A nanobody against I-Kappa-B like protein N1

The starting design is a nanobody that sits against a largely helical, hydrophobic face of I-Kappa-B like protein N1. All structures and binding effects described here come from computation, not measurement.

Target sequence, possibly one domain of the protein: MEFSVRTIINNKVYINGENLLHAMCRHGNSLALSIIAQSINKNYQYLLNEYNREGRKCIHIAAVMHKGQVATELIIILLNFGADVNGRVLCTGDTVLHIAVYLKDYYLAEWLCRRSGININARNICRTHTISNSTEEKR

Starting nanobody: QVQLQESGGGLVQAGGSLRLSCAASGSTFGIDLMGWYRQAPGKQRELVAVIFNERTGYADSVKGRFTISRDNAKNTVYLQMDSLRPEDTAVYYCNALDFSEGLTEYWGQGTQVTVSS

Predicted structure:
């Protein structure tokens, strides 16, 4: 069990600098993600915090690639494995809540607002740099 | 590349059993996760069961009735379907994920399962 997962993690470079958890979130198979998360030990929780080449953690991929209940199913599995619901995209500072709002995924946004520890007041870098330009940065 | 061939489908009465097989052939090194999906007429394809090494997972609708297993020496996955119901009627597809060169997904051609009441 751990042998196969460890081999995949240690020996493979996925497209766009993605690790196993990025790839599984992109694929969107929540049952498979759940089994993989249960199969890897807690020493592999660092995968939750690695960035792909776009500066995204696996939790961000779940919100970008999927909507509604599919996204929430993936995200709850990641949260139970130890993901930070307030984790930020490297270059922009976006949380999954920013992503849900930008993509107009209001089911996901409402669900995220009910998560323990959610920071609904988080500011991303683009909003800080663009406060004086109000036309494209308003919600 | 990888070819998946399903077999074992057919017509069965409610309460009966079938065993599906999916043989993987070709460049099968790196196949880590295999599973079964099904698609009933007019519905979207849905995940039924998945196996990763020795761990298994099932859709709620089949839990307790279906069993997935794998013979790694033969690169074959099985789906034992017991206590079949008319709502299990669908085309069943084998699926495999190959992690050896990035994430690559393979599908079989499907096998029909029909459960009559």
């Amino acid at each position: 069990m751990e042998f196969s997962v460890r081999t995949i993690i240690n020996n493979k470079v996925y497209i766009n600098g993605e690790n196993l958890l990025h790839a599984m979130c992109r694929h969107g198979n929540s049952l498979a993600l759940s089994i993989i998360a249960q199969s890897i030990n807690k020493n592999y929780q660092y995968l939750l915090n690695e960035y792909n080449r776009e500066g995204r953690k696996c939790i961000h991929i779940a919100a970008v690639m999927h909507k509604g209940q599919v996204a929430t199913e993936l995200i709850i599995i990641l949260l139970n494995f130890g993901a930070d619901v307030n984790g930020r995209v490297l270059c922009t500072g976006d949380t999954v809540l920013h992503i849900a709002v930008y993509l107009k995924d209001y089911y996901l946004a409402e669900w995220l607002c009910r998560r323990s520890g959610i920071n609904i007041n988080a500011r991303n870098i683009c909003r800080t740099h663009t406060i004086s330009n109000s036309t494209e940065e308003k919600r | 590349q990888v070819q998946l061939q399903e077999s074992g489908g057919g017509l069965v009465q409610a309460g009966g059993s079938l065993r599906l097989s999916c043989a993987a052939s070709g460049s099968t090194f790196g196949i880590d996760l295999m599973g079964w999906y099904r698609q009933a007429p007019g519905k979207q394809r849905e995940l039924v069961a998945v196996i990763f090494n020795e761990r298994t997972g099932y859709a709620d609708s089949v839990k307790g009735r279906f069993t997935i297993s794998r013979d790694n020496a033969k690169n074959t996955v099985y789906l034992q379907m017991d206590s079949l119901r008319p709502e299990d009627t669908a085309v069943y597809y084998c699926n495999a994920l190959d992690f050896s060169e990035g994430l690559t997904e393979y599908w079989g051609q499907g096998t029909q399962v029909t459960v009559s009441s």

Numbering runs sequentially along each chain, without an antibody scheme. The binder's CDR1 meets target Ser4, Ile8 and Ile36, while CDR2 reaches Met1, Val5 and Ile8 and the helical stretch from Leu31 to Ser39. CDR3 covers target Ile8, Leu20, Ala23, Met24 and His27, and framework residues contact target Asn29 and Leu31. Substitutions are always in the binder. Each trial is compared with the working design, the best so far, which at first is the starting design.

Trial 1. Q: What do Thr56Trp and Gly57Ile in CDR2 do together with Phe99Trp in CDR3? A: They are expected to hurt binding. Phe99 originally rests against target Ile8, Leu20 and Met24, while Thr56 and Gly57 only graze Ile35. The variant cannot be placed reliably. Three larger side chains may crowd the interface, but none can be singled out.

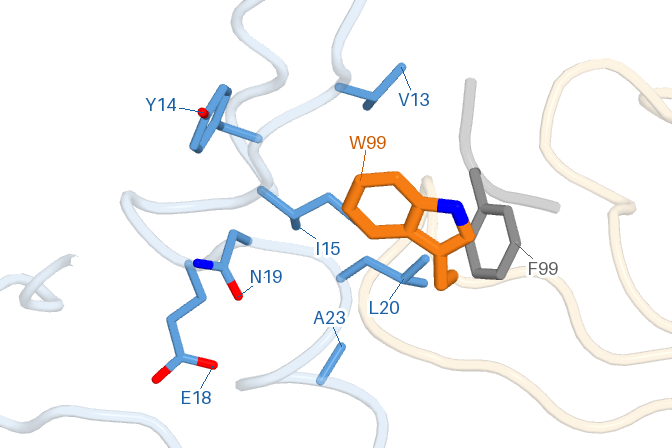
Phe99Trp near target Val13, Leu20 and Ala23, with the old side chain gray, the new one orange and target residues blue. Each close-up shows one of several predicted models, with close polar atoms joined by dashes; the discussion ignores those that don't recur across predictions.

Trial 2. Q: How does Phe52Ala in CDR2 fare? A: The expectation is that it hurts. The phenylalanine ring spans target Val5, Ile8, Ile36 and Ser39. With alanine no dependable binding position emerges, probably because a methyl group leaves this hydrophobic patch uncovered.

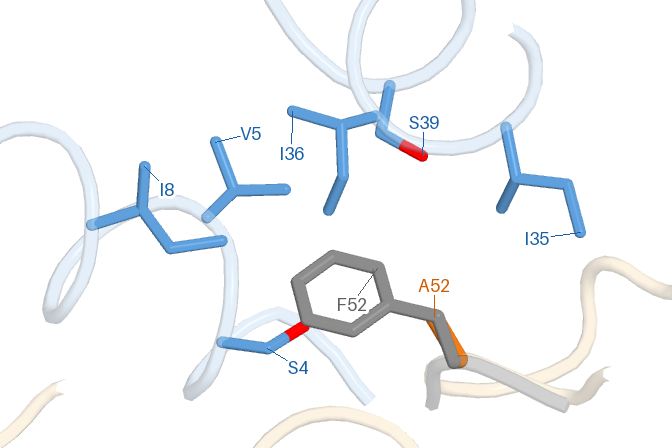
Phe52Ala with target Val5, Ile8, Ile36 and Ser39.

Trial 3. Q: What happens with Gly57Phe in CDR2? A: This substitution is expected to hurt. Glycine lies just within reach of target Leu31 and Ile35, and the variant's placement is uncertain. Although those neighbours are hydrophobic, a broad, rigid ring may not fit beside them.

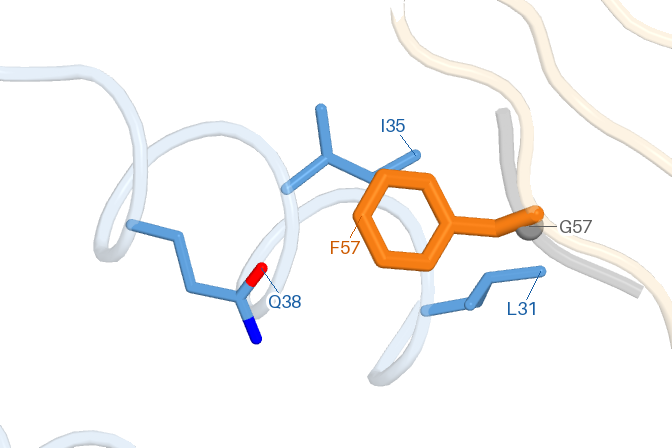
Gly57Phe with target Leu31, Ile35 and Gln38.

Trial 4. Q: And Gly57Lys at the same position? A: Little change in binding is expected. Lysine lies against target Ile35, which glycine only brushes. Elsewhere, binder Leu33, Phe99 and Leu103 gain contacts with target Ala32, Ile36 and Met24, respectively. A slender, flexible chain seems to fit, but the added contacts bring no clear benefit, so glycine stays.

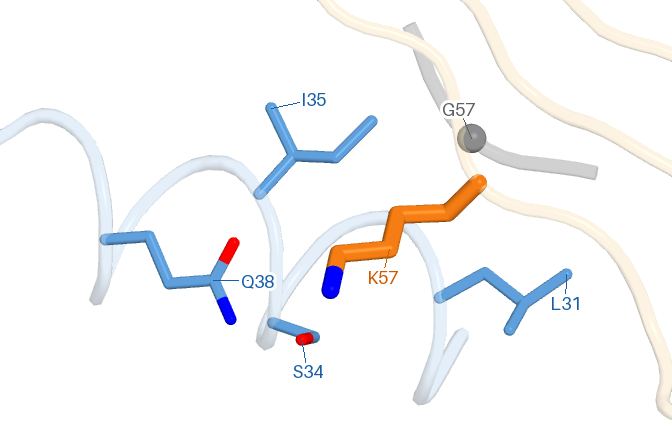
Gly57Lys with target Leu31, Ser34, Ile35 and Gln38.

Trial 5. Q: What is the effect of Phe52Thr in CDR2? A: It is expected to hurt, and the complex cannot be modelled with confidence. Short and partly polar, threonine probably cannot replace the ring's coverage of target Val5, Ile8 and Ile36.

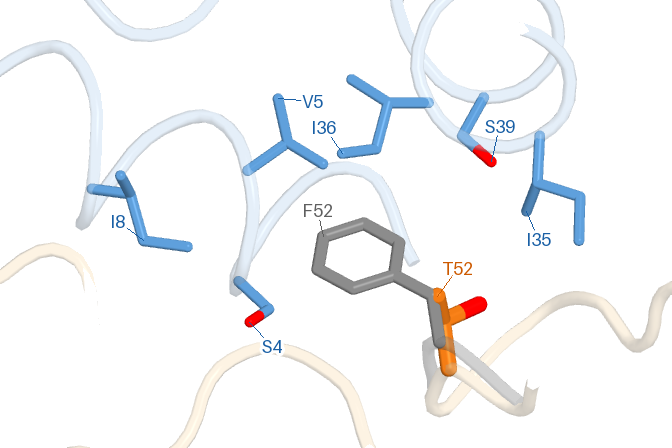
Phe52Thr, laid onto the earlier design's pose, with target Val5, Ile8, Ile36 and Ser39.

Trial 6. Q: What follows from Asp32Arg in CDR1, Phe52Arg in CDR2 and Leu103Gly in CDR3? A: Together they are expected to hurt greatly. In the working design, Asp32 hydrogen-bonds to target Ser4, Phe52 covers its hydrophobic patch, and Leu103 leans on target Ala23 and His27. The variant has no trustworthy placement. Bringing charge to a nonpolar patch and deleting a packing side chain could both be costly.

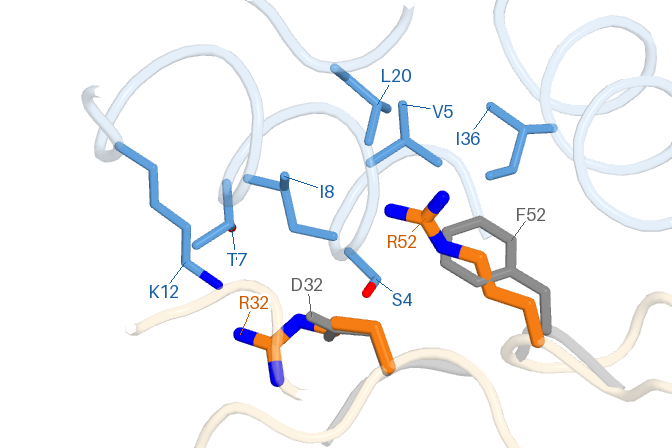
Phe52Arg and Asp32Arg, laid onto the earlier design's pose, with target Ser4, Val5, Ile8 and Ile36.

Trial 7. Q: How does CDR2 respond to Asn53Ala, Gly57Ile and Tyr58Asp? A: The combination is expected to hurt, and its position on the target is unresolved. Alanine cannot make Asn53's side-chain hydrogen bond to the backbone of target Met1. Positions 57 and 58, previously just skimming target Leu31, acquire a branched side chain and a charge. Gly57Ile also appears in trial 1, but neither trial isolates it.

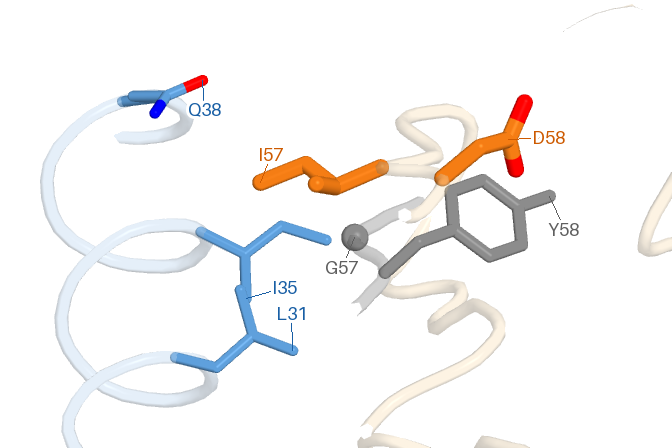
Gly57Ile and Tyr58Asp with target Leu31, Ile35 and Gln38.

Trial 8. Q: What does Glu54His in CDR2 change? A: It is expected to neither help nor hurt. Glutamate hardly reaches target Met1, and histidine finds no lasting partner, which suggests a peripheral position. Binder Phe99 also loses contact with target Ile8, without evident cost. Glu54 stays.

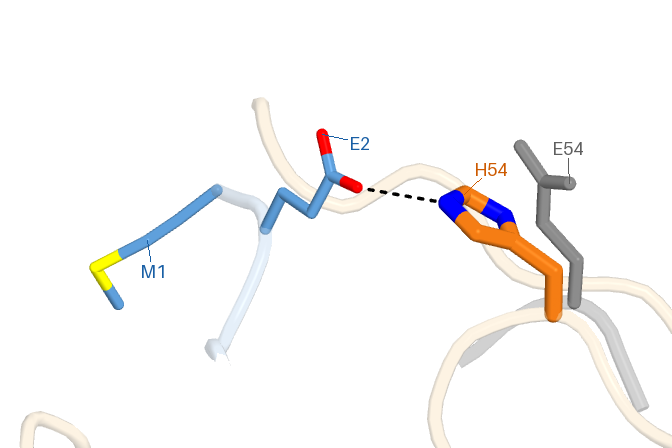
Glu54His with target Met1 and Glu2.

Trial 9. Q: What comes of Asp32Leu in CDR1? A: This substitution is expected to help. Aspartate hydrogen-bonds to target Ser4 and touches Ile8, whereas leucine makes no persistent target contact, so contacts do not explain the gain. One possibility is that holding a charge beside hydrophobic Ile8 costs more than the hydrogen bond repays. Leu32 enters the working design.

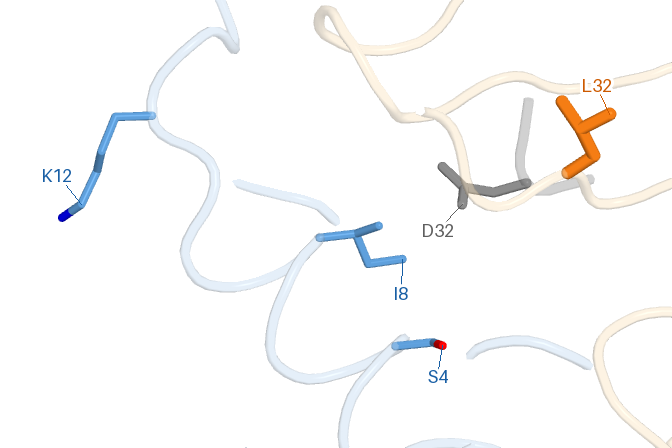
Asp32Leu with target Ser4, Ile8 and Lys12.

Trial 10. Q: What about Phe52Met and Asn53Val in CDR2, with Leu103Thr in CDR3? A: These are expected to hurt binding severely. Phe52 now covers target Val5, Ile35, Ile36 and Ser39, of which methionine keeps only Val5 and Ile36. Val53 gives up target Met1 and only grazes Phe3 and Ser4, while Thr103 keeps target Ala23 but loses His27. Thinner packing at all three sites may add up to the loss.

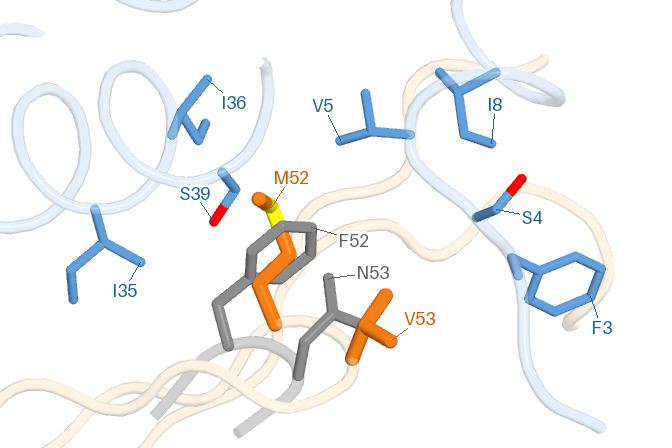
Phe52Met and Asn53Val with target Phe3, Ser4, Val5, Ile35 and Ile36.

Trial 11. Q: How does Arg55Asn in CDR2 fare alongside Ser100Ala and Glu101Tyr in CDR3? A: Expected binding stays about the same. Arg55 touches target Gln38 and Ser39 and hydrogen-bonds to the Gln38 backbone; asparagine instead rests on Ile35 and hydrogen-bonds to Ser39. Ala100, like serine, scarcely meets the target, while Tyr101 turns a glancing contact with the target's loop residue Val13 into a firmer one. Gains and losses may cancel, and none of the three is kept.

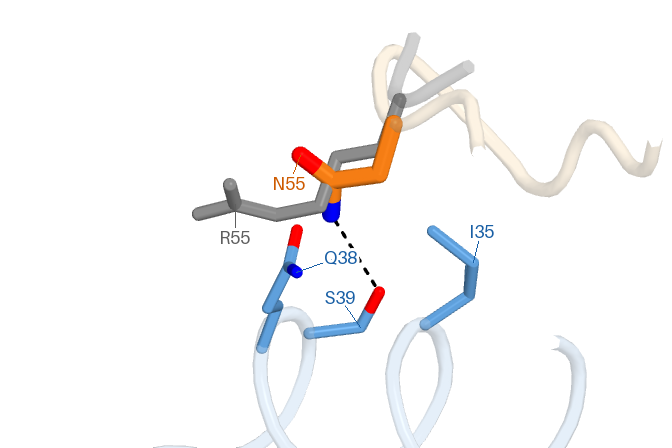
Arg55Asn with target Ile35, Gln38 and Ser39.

Trial 12. Q: What results from Phe52Leu and Gly57Arg in CDR2, with Glu105Asp in CDR3? A: The set is expected to help. The binder shifts on the target, and Leu52 retains only Ile35 of the ring's partners. Where glycine offered almost nothing, Arg57 lies along target Leu31, Ser34 and Ile35 and hydrogen-bonds to Ser34 and Gln38. Its long nonpolar stem and polar tip seem well suited to this mixed helical surface. Asp105 preserves glutamate's hydrogen bond to target His27.

Elsewhere, binder Ile31 gains target Thr7, Leu47 gains Asn29, Arg55 trades Gln38 for Ile35, and Leu33 loses Ile36. Arg57 is a plausible contributor, but no variant separates the three substitutions. All are carried into the working design.

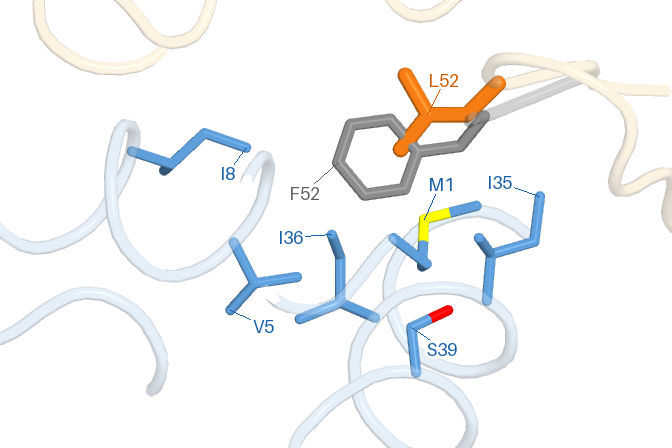
Phe52Leu with target Val5, Ile8, Ile35, Ile36 and Ser39.

Trial 13. Q: What does Asp105Ile in CDR3 do? A: It is expected to hurt badly. Aspartate both touches and hydrogen-bonds to target His27, and with isoleucine no convincing complex is modelled. A hydrocarbon side chain cannot accept that bond, which suggests that this histidine needs a polar partner.

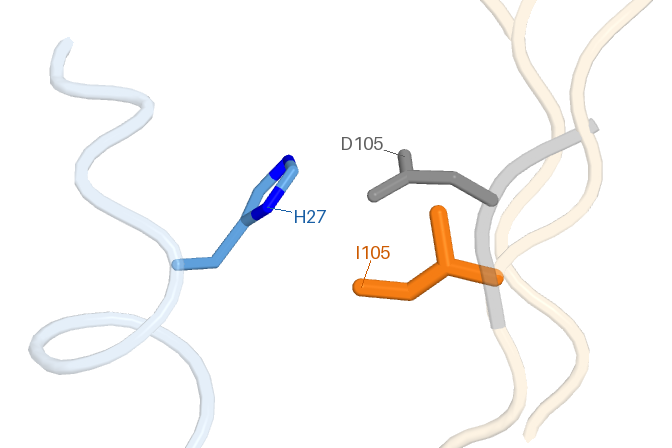
Asp105Ile with target His27.

Trial 14. Q: What is the effect of Leu52Phe, Asn53Met and Arg55Tyr, all in CDR2? A: They are expected to hurt by a wide margin. Phe52 extends beyond target Ile35 to Val5, Ile8, Ile36 and Ser39, and Met53 settles against Ser4, which asparagine only brushes. Tyr55 touches target Ile35 and Ser39 but lacks arginine's hydrogen bond to Ser39. The binder moves: Leu32 gains target Ile36, but Ile31 loses Thr7 and Ile8, and Leu47 loses Asn29. Extra bulk in CDR2 may displace contacts elsewhere.

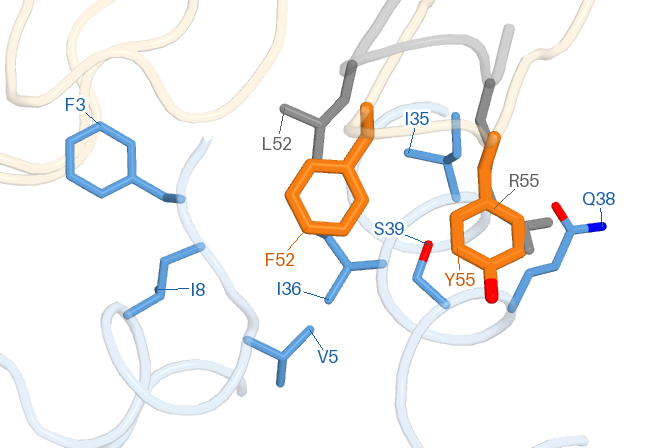
Leu52Phe and Arg55Tyr with target Val5, Ile8, Ile35, Ile36 and Ser39.

Trial 15. Q: How does Leu52Phe fare with Tyr58Phe and Ala59Val, also in CDR2? A: No real difference in binding is expected. Phe52 adds target Ile8 and Ile36 to leucine's Ile35 contact, while positions 58 and 59 only skim target Leu31 before and after. Phenylalanine thus seems tolerated and is unlikely to explain trial 14 alone. The working design is unchanged.

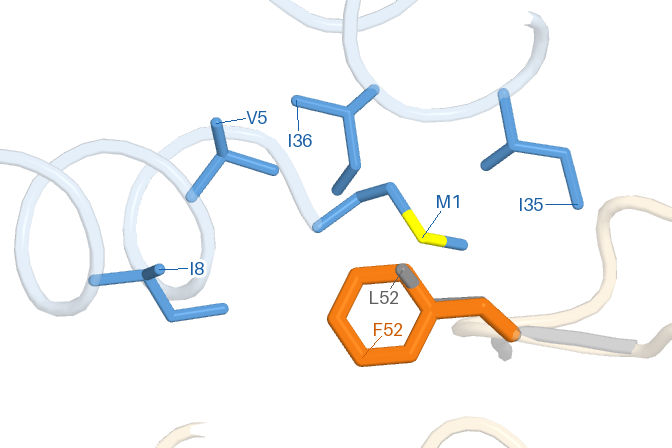
Leu52Phe with target Val5, Ile8, Ile35 and Ile36.

The best design overall comes from trial 12 and carries Asp32Leu, Phe52Leu, Gly57Arg and Glu105Asp. It is predicted to bind far better than the starting design, with moderate confidence in the modelled interface.

Final sequence: QVQLQESGGGLVQAGGSLRLSCAASGSTFGILLMGWYRQAPGKQRELVAVILNERTRYADSVKGRFTISRDNAKNTVYLQMDSLRPEDTAVYYCNALDFSEGLTDYWGQGTQVTVSS

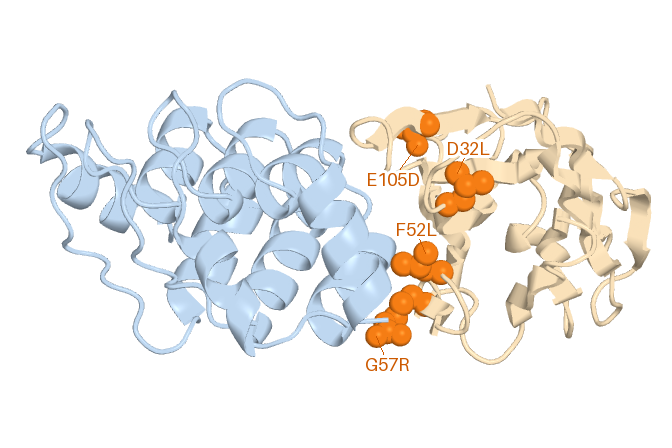
The whole final complex, with the target pale blue, the binder pale orange and side chains that differ from the start as orange spheres.

For this target, the predictions favor broad hydrophobic coverage secured by a few hydrogen bonds. Binder Phe99 spans target Ile8, Leu20, Met24 and Ile36, Leu103 covers Ala23 and Met24, and Leu47 and Val50 meet Leu31, although none of these is tested alone. Position 52 appears to need a sizeable hydrophobic residue, leucine or phenylalanine, near target Ile35, and leucine is preferred to aspartate at 32.

The favored polar contacts are an acidic residue at binder position 105 for target His27, a hydrogen-bonding side chain at 55 for Ser39, and the unvaried Tyr37 for Asn29. At 57, the best design uses arginine to reach target Ser34 and Gln38, while lysine alone is neutral. The predictions argue against alanine or threonine at 52, phenylalanine at 57 and isoleucine at 105. Less certainly, since they come only in combinations, isoleucine at 57 and glycine or threonine at 103 are also best avoided.